# Editing a minibinder against thioredoxin peroxidase

The target is thioredoxin peroxidase from Acidobacteriota.

Target sequence: MGGVLSAHPVAGPQLGDLAPDFDLPALFAGVKKRFRLSEQNAKKTLVLAFYPLNWDPVSANQIVKYQVEREKVALRGAEVVGISVDSIMNTTAWEREIGPLDFPLCSDFWPHGEVSRKYGAFREQEPYAGASERGIFVVDRNGRIAFRKIYTLEQAPELDEALETLGRL

Starting binder, 64 residues: MEKAKELAKELFETYIKFDSKMKKEIKEAFENGDDPEELIEEVESYKFQNNLHIRSIESYLKEI

The two are predicted to dock like this:
Amino acid sequence: MGGVLSAHPVAGPQLGDLAPDFDLPALFAGVKKRFRLSEQNAKKTLVLAFYPLNWDPVSANQIVKYQVEREKVALRGAEVVGISVDSIMNTTAWEREIGPLDFPLCSDFWPHGEVSRKYGAFREQEPYAGASERGIFVVDRNGRIAFRKIYTLEQAPELDEALETLGRL
Amino acid sequence: MEKAKELAKELFETYIKFDSKMKKEIKEAFENGDDPEELIEEVESYKFQNNLHIRSIESYLKEI
């Protein structure tokens, strides 16, 4: 029973599908709170950014860049939400290193990778088996997927395509 | 230069940083008398992350 059986060639929500709801612990500016997708999406369009690991330099570049660019996202009525399989204690320690963030980082550790699996963004293959993919999903005001893309592990995803989608909403 | 070798090196550096910081955090949680169920979760997460880093480093090195 292994990761070979977990492949989903068309796994996760596709364009136009309802985004799977979830309720995860999250870190908001150093404070632990719960994040429920449906509750937050009622307020704003969301840019879900799955990433594999805290402390990883590519992930740090990704998250810090999204903080730098958050105003562009906000001007389009949206908010970034980071998701990884790291625990909240891990993420708390990491935020002390990369600086304060003005968007939440959610922990998909327990049940392990459950949300990442629902989004087709869970890795079964090495390297990084058991972590999330680098995936970006835009959830529009109707709760539907307006953009989705899985990127390579080695590249911090640019927000250009997501920002373009946001501009059309 | 192999991109995989560079990635393995970077992941090892990430692992060192993660390991150092998390040992400190978990030790402090024990000293502070944190909830045992939360401590169990953090120890399991630490174990998972150690295994993930080691396996991934090995995976990159095997591609060389």

All structures and binding outcomes here were computed, and none was measured.

## Phe18Tyr and Leu52Phe

Relative to the starting design, Phe18Tyr with Leu52Phe made the predicted interaction much weaker. Binder Phe18, on helix 1, had packed against target Trp55 and Asn90, and binder Leu52, on helix 2, against target Leu53 and Ala131. An added hydroxyl or a bulky ring might have crowded these sites, but the variant had no reliable pose to inspect.

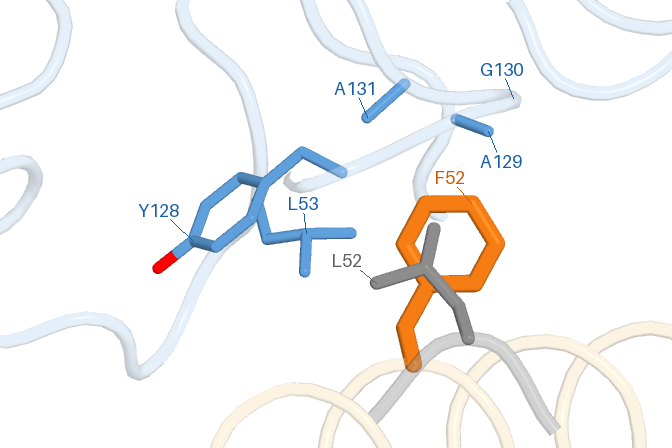
Leu52Phe near target Leu53, Tyr128 and Ala131, with the old side chain gray, the new one orange and target residues blue. Dashes in these pictures mark polar contacts in a single prediction; a bond that most other predictions lack is treated as absent in the text.

## Gln49Arg

Predicted binding under Gln49Arg was severely impaired. Gln49, on binder helix 2, had hydrogen-bonded to target Asp86. Arginine might seem a good partner for aspartate, yet no credible complex emerged; perhaps the long, charged side chain could not be accommodated.

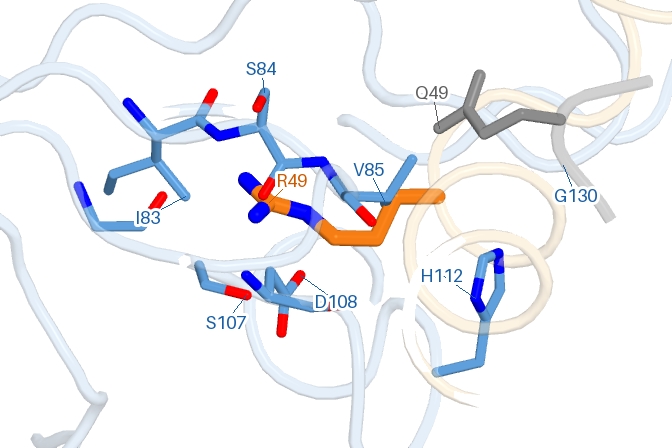
Gln49Arg, overlaid on the earlier pose, near target Val85, Asp108 and His112.

## Lys21Arg and Arg55Leu

After Lys21Arg and Arg55Leu, the binder showed a large loss in predicted affinity. Binder Lys21 had lain against target Trp55 and formed a salt bridge with Glu97. Binder Arg55 had paired with target Glu126 and hydrogen-bonded to the Ala129 backbone, which leucine's side chain cannot do. The pose was uncertain, and neither edit could be singled out.

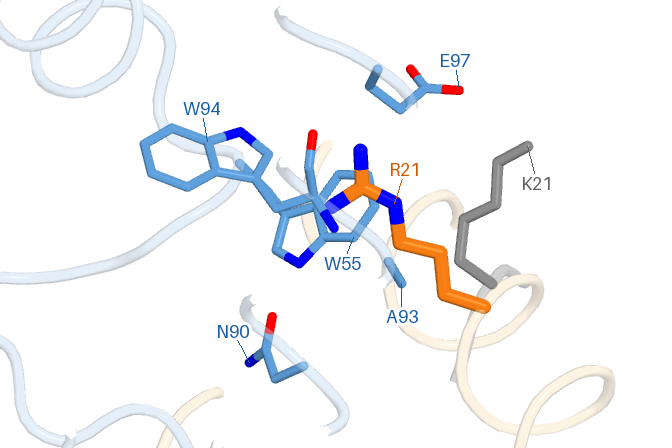
Lys21Arg, overlaid on the earlier pose, near target Trp55 and Glu97.

## Lys17Arg, Glu42Met and Leu52Arg

Together, Lys17Arg, Glu42Met and Leu52Arg appeared to disfavor binding strongly in the prediction. Binder Lys17 had rested on target Trp55, and binder Glu42 had hydrogen-bonded to target Ser87 and touched Met89. Putting a charge into Leu52's nonpolar contact was plausibly costly, though no dependable pose was available to check.

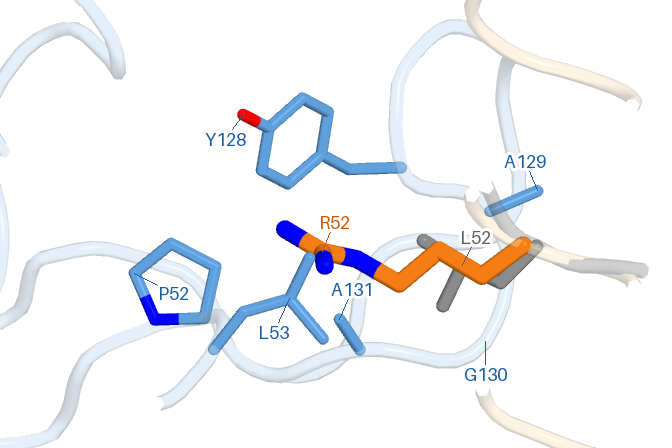
Leu52Arg, overlaid on the earlier pose, near target Leu53, Tyr128 and Ala131.

## Ala29Ile and Phe48Leu

Against the best design so far, Ala29Ile with Phe48Leu was predicted to bind far more weakly. Binder Ala29 had only grazed target Met89, while binder Phe48 had packed against target Phe109, His112 and Gly130. With no trustworthy pose, the cause remained open.

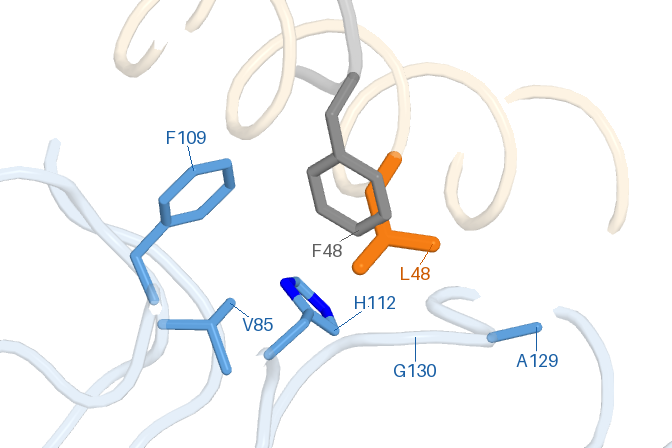
Phe48Leu, overlaid on the earlier pose, near target Phe109, His112 and Gly130.

## Glu41Leu, Glu44Thr and Arg55Lys

Glu41Leu, Glu44Thr and Arg55Lys, all on binder helix 2, sent predicted binding down. Leu41 packed against target Phe109 and Trp110, which glutamate had only brushed, and position 44 stayed marginal. Lys55 lost arginine's salt bridge to target Glu126 and its bond to the Ala129 backbone, while binder Ser56 left target Pro127. Positive charge alone may not have replaced arginine's reach and hydrogen-bonding capacity.

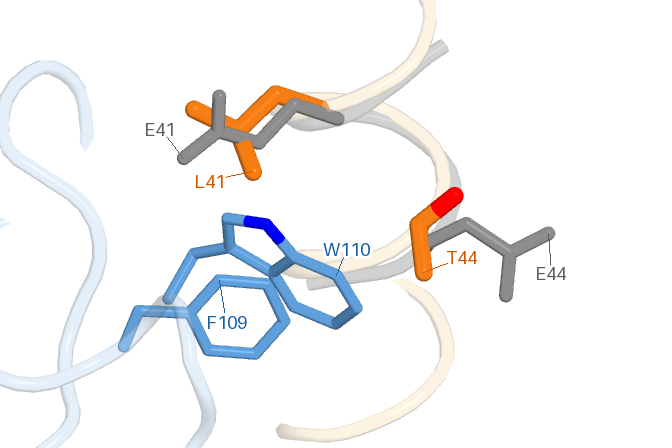
Glu41Leu and Glu44Thr near target Phe109 and Trp110.

## Glu25Met

Glu25Met made the modelled interaction much weaker. Glu25, on binder helix 1, had lain against target Met89 and Ala93 and formed a salt bridge with Arg96. Methionine cannot form that bridge, but without a reliable pose this was not established as the cause.

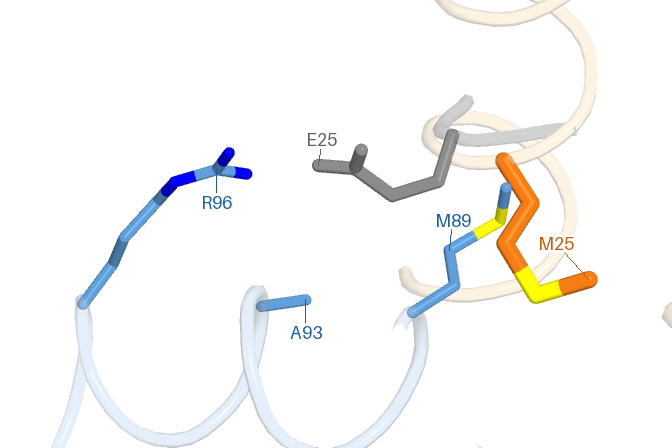
Glu25Met, overlaid on the earlier pose, near target Met89, Ala93 and Arg96.

## Met22Trp

Predicted binding under Met22Trp was impaired. Like methionine, tryptophan packed against target Met89 and Asn90. Binder Ala29 gained contact with Met89, but binder Glu25 lost it, and binder Leu7 left target Glu154. The rigid ring may have shifted helix 1.

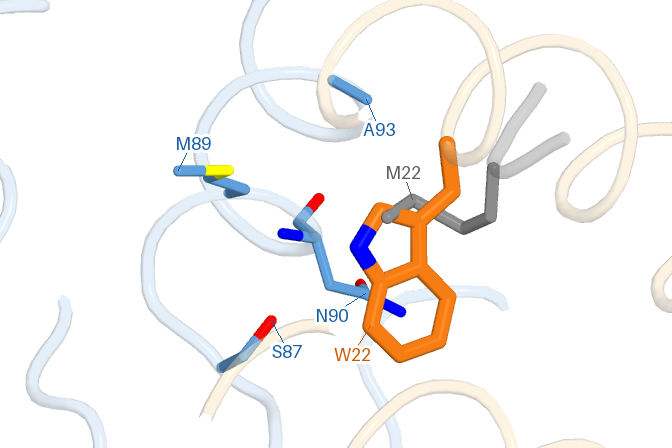
Met22Trp near target Met89 and Asn90.

## Glu44Tyr

After Glu44Tyr, the binder showed a steep loss in computed affinity and no dependable pose. Binder Glu44 had scarcely reached target Phe109, so the contacts did not explain the result.

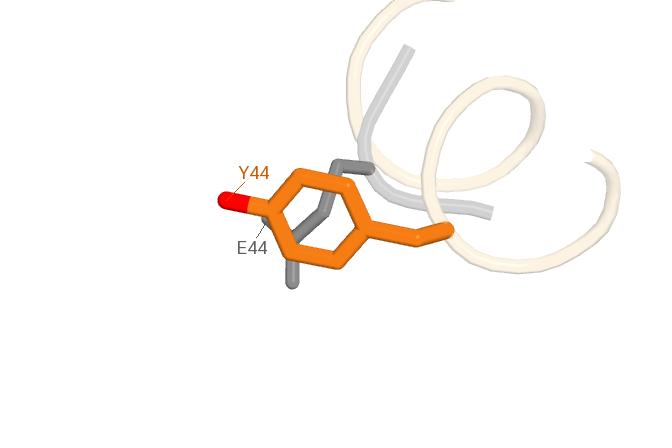
Glu44Tyr, with no target residue close enough to be drawn.

## Gln49Ile

Taken on its own, Gln49Ile appeared to favor binding in the prediction. The binder traded a hydrogen bond to target Asp86 for packing against target Leu53. Considering arginine's earlier result, this site seemed to prefer a compact, nonpolar side chain. The edit was carried forward.

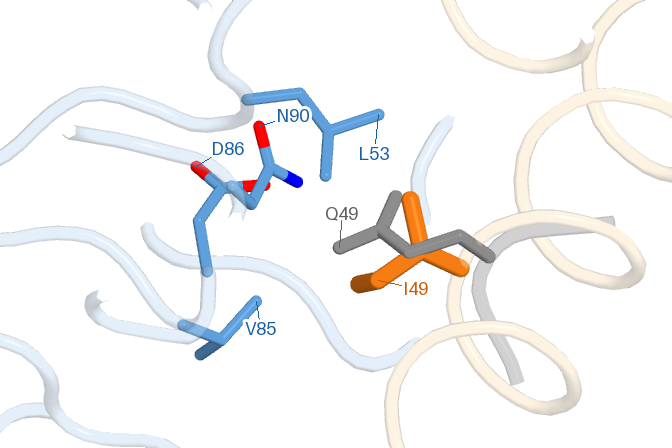
Gln49Ile near target Leu53, Val85 and Asp86.

## Ile26Leu, Glu44Arg and Leu52Met

Against the best design so far, Ile26Leu, Glu44Arg and Leu52Met gave far weaker predicted binding. Binder position 26 moved into fuller contact with target Met89, and position 44 remained peripheral. Met52 retained target Leu53, Gly130 and Ala131 but lost Tyr128, which leucine had also covered in the Ile49 design. Binder Phe48 lost target Gly130. These modest shifts did not clearly explain so large a drop.

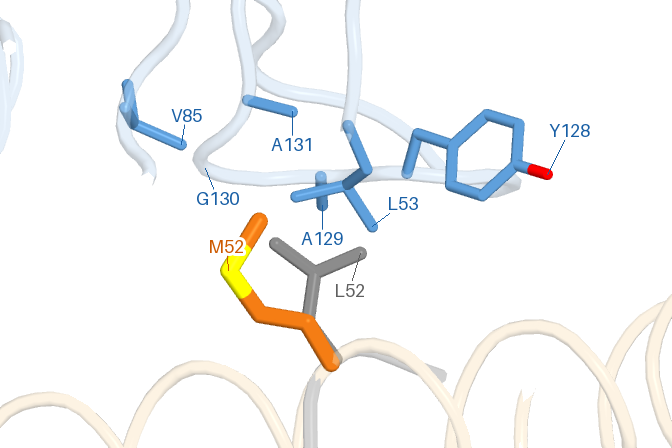
Leu52Met near target Leu53, Tyr128, Gly130 and Ala131.

## Lys21Ala and Ser56Thr

Lys21Ala and Ser56Thr on the binder sent predicted binding up. Ala21 still touched target Trp55, giving up lysine's salt bridge to Glu97. Thr56 kept serine's hydrogen bond to the target Tyr128 backbone and packed against that residue instead of Pro127, plausibly through its added methyl group.

Elsewhere, binder Ile49 reached target Val85 and binder Tyr60 hydrogen-bonded to target Glu154, while binder Leu11 and Phe48 lost target Tyr128 and Gly130, respectively. Both edits were kept, their separate contributions unknown.

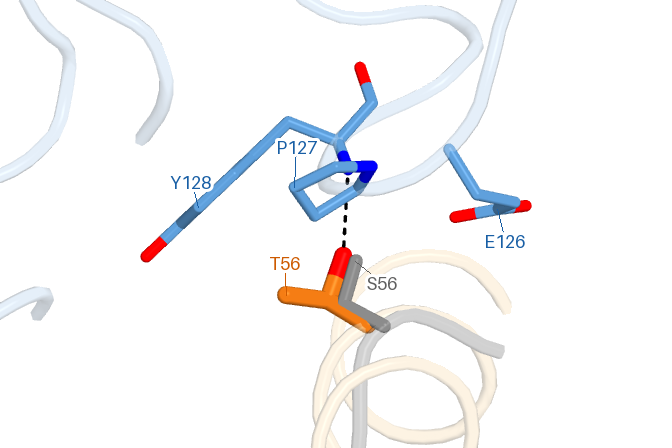
Ser56Thr near target Pro127 and Tyr128.

## Met22Asn and His53Val

Met22Asn with His53Val made the predicted interaction much weaker. Binder Asn22 lost target Met89 and hardly reached Asn90, and binder Val53 only grazed target Leu53, where histidine had packed. Binder Thr56 gained target Pro127, but binder Thr14, Lys17 and Ile49 lost contacts with target Pro57, Glu97 and Val85, respectively. The shorter side chains probably left gaps.

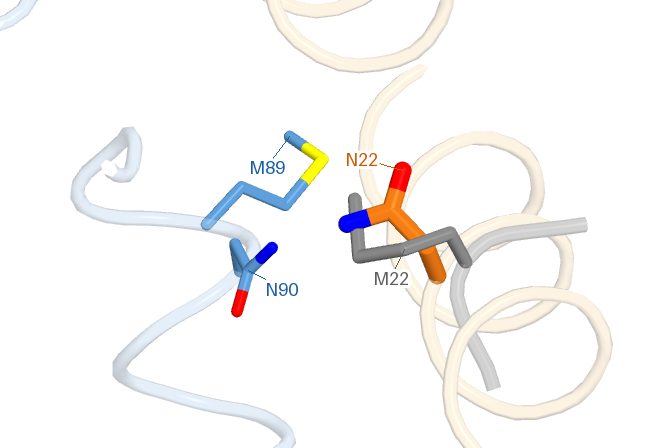
Met22Asn near target Met89 and Asn90.

## Glu25Ser

Predicted binding under Glu25Ser was preserved. Binder Ser25 kept target Met89 but lost Ala93 and the Arg96 salt bridge, and binder Tyr60 lost its bond to target Glu154. The bridge therefore seemed dispensable, and methionine's earlier penalty may have reflected its nonpolar bulk. Glu25 was retained.

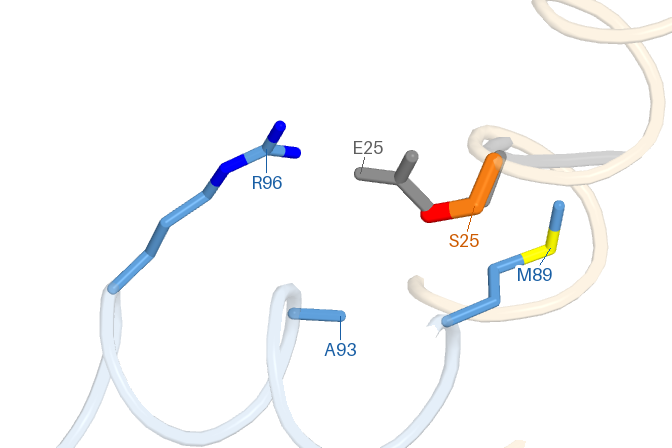
Glu25Ser near target Met89, Ala93 and Arg96.

## Phe48Val

After Phe48Val, predicted affinity was on a par with the best design so far. Binder Val48 kept target Phe109 but lost His112, while binder Leu11 gained target Pro57. An aromatic ring seemed unnecessary here, though the edit was not adopted.

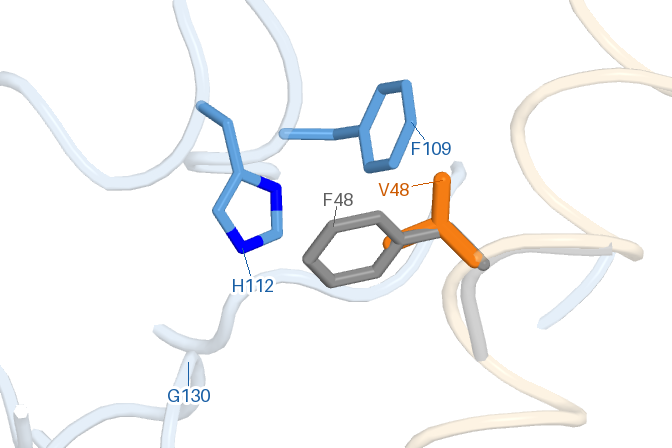
Phe48Val near target Phe109 and His112.

## Glu25Gln, Leu52Phe and Arg55Leu

Together, Glu25Gln, Leu52Phe and Arg55Leu appeared strongly unfavorable to predicted binding, leaving no credible pose. They removed the binder's charged partners for target Arg96 and Glu126 and enlarged the side chain facing target Leu53 and Tyr128. Since serine had been tolerated at position 25, the other edits were likelier causes.

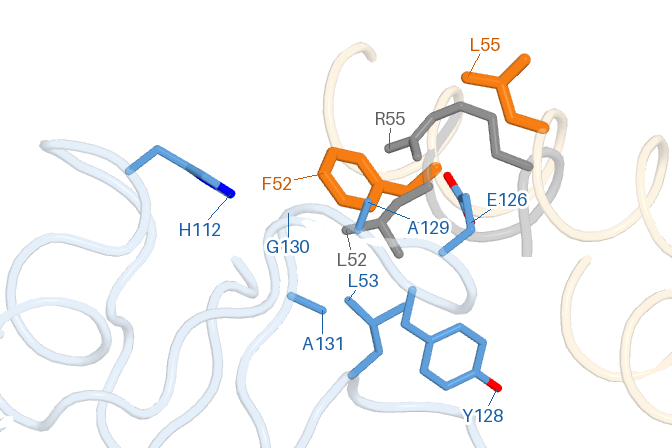
Leu52Phe and Arg55Leu near target Leu53, Glu126, Tyr128 and Ala129.

## Phe48Ile

Against the best design so far, Phe48Ile was about equivalent in predicted binding. Like valine, binder Ile48 held target Phe109 and released His112. This tolerance cast suspicion on Ala29Ile in the earlier Phe48Leu variant, without proving it responsible. Phe48 stayed.

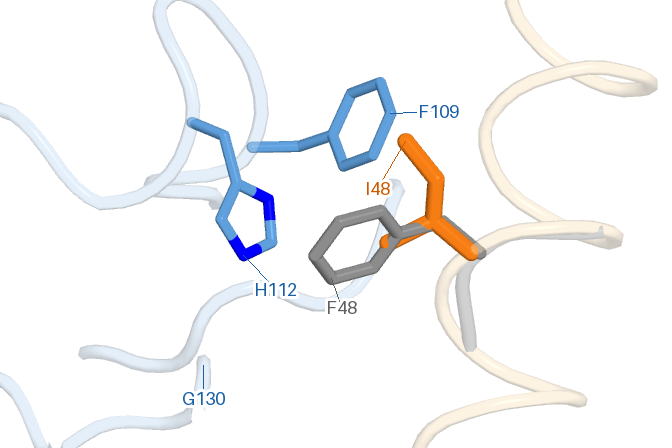
Phe48Ile near target Phe109 and His112.

## Leu7Arg, Thr14Ala and Ser45Lys

Leu7Arg, Thr14Ala and Ser45Lys on the binder sent predicted binding up. Leu7, on helix 1, had only brushed target Glu154. Arginine formed a salt bridge with target Asp56 and a hydrogen bond to Tyr128, despite approaching the like-charged Arg134. Binder position 14 moved from target Pro57 to Trp55. Binder Lys45 kept target Phe109 and added Ser87, to which binder Glu42 no longer hydrogen-bonded. The new polar contacts offered a plausible explanation, but no edit was isolated. All were kept.

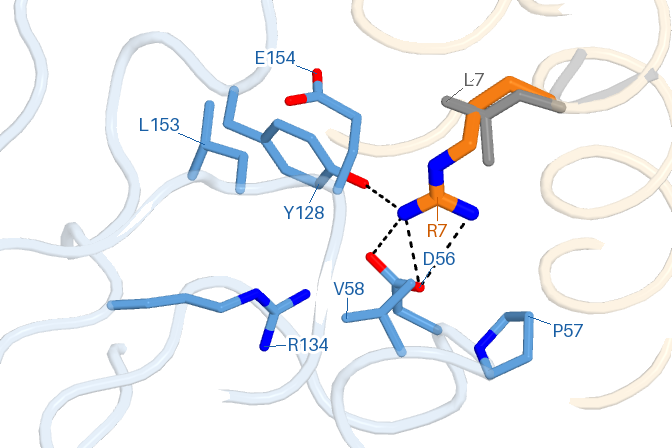
Leu7Arg near target Asp56, Tyr128, Arg134 and Glu154.

## The resulting design

The best design overall combined Leu7Arg, Thr14Ala, Lys21Ala, Ser45Lys, Gln49Ile and Ser56Thr. It had a confidently modelled interface and was predicted to bind far better than the start.

Final sequence: MEKAKERAKELFEAYIKFDSAMKKEIKEAFENGDDPEELIEEVEKYKFINNLHIRTIESYLKEI

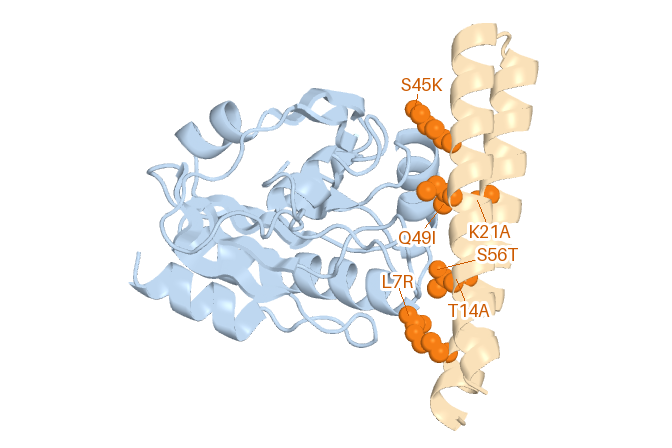
The final complex, with the target pale blue, the binder pale orange and side chains that differ from the start as orange spheres.

## What this target wants from a binder

On binder helix 2, the predictions favored nonpolar Ile49 near target Val85, and Leu52 and His53 against target Leu53. They also favored Arg55 and Thr56 hydrogen-bonding to the target's Glu126–Ala129 loop. Position 48 accepted phenylalanine, valine or isoleucine against target Phe109.

On binder helix 1, they favored Phe18 and flexible Met22 across target Trp55, Met89 and Asn90. Alanines at 14 and 21 sufficed beside target Trp55, and Arg7 supplied a charged partner for target Asp56. Those three, like Lys45 and Thr56, were supported only in combination.

The predictions argued against binder Arg49, Trp22, Met25 and Tyr44, each tested alone. Every variant replacing binder Leu52 or Arg55 also fared worse, though always alongside other edits, so both are best retained.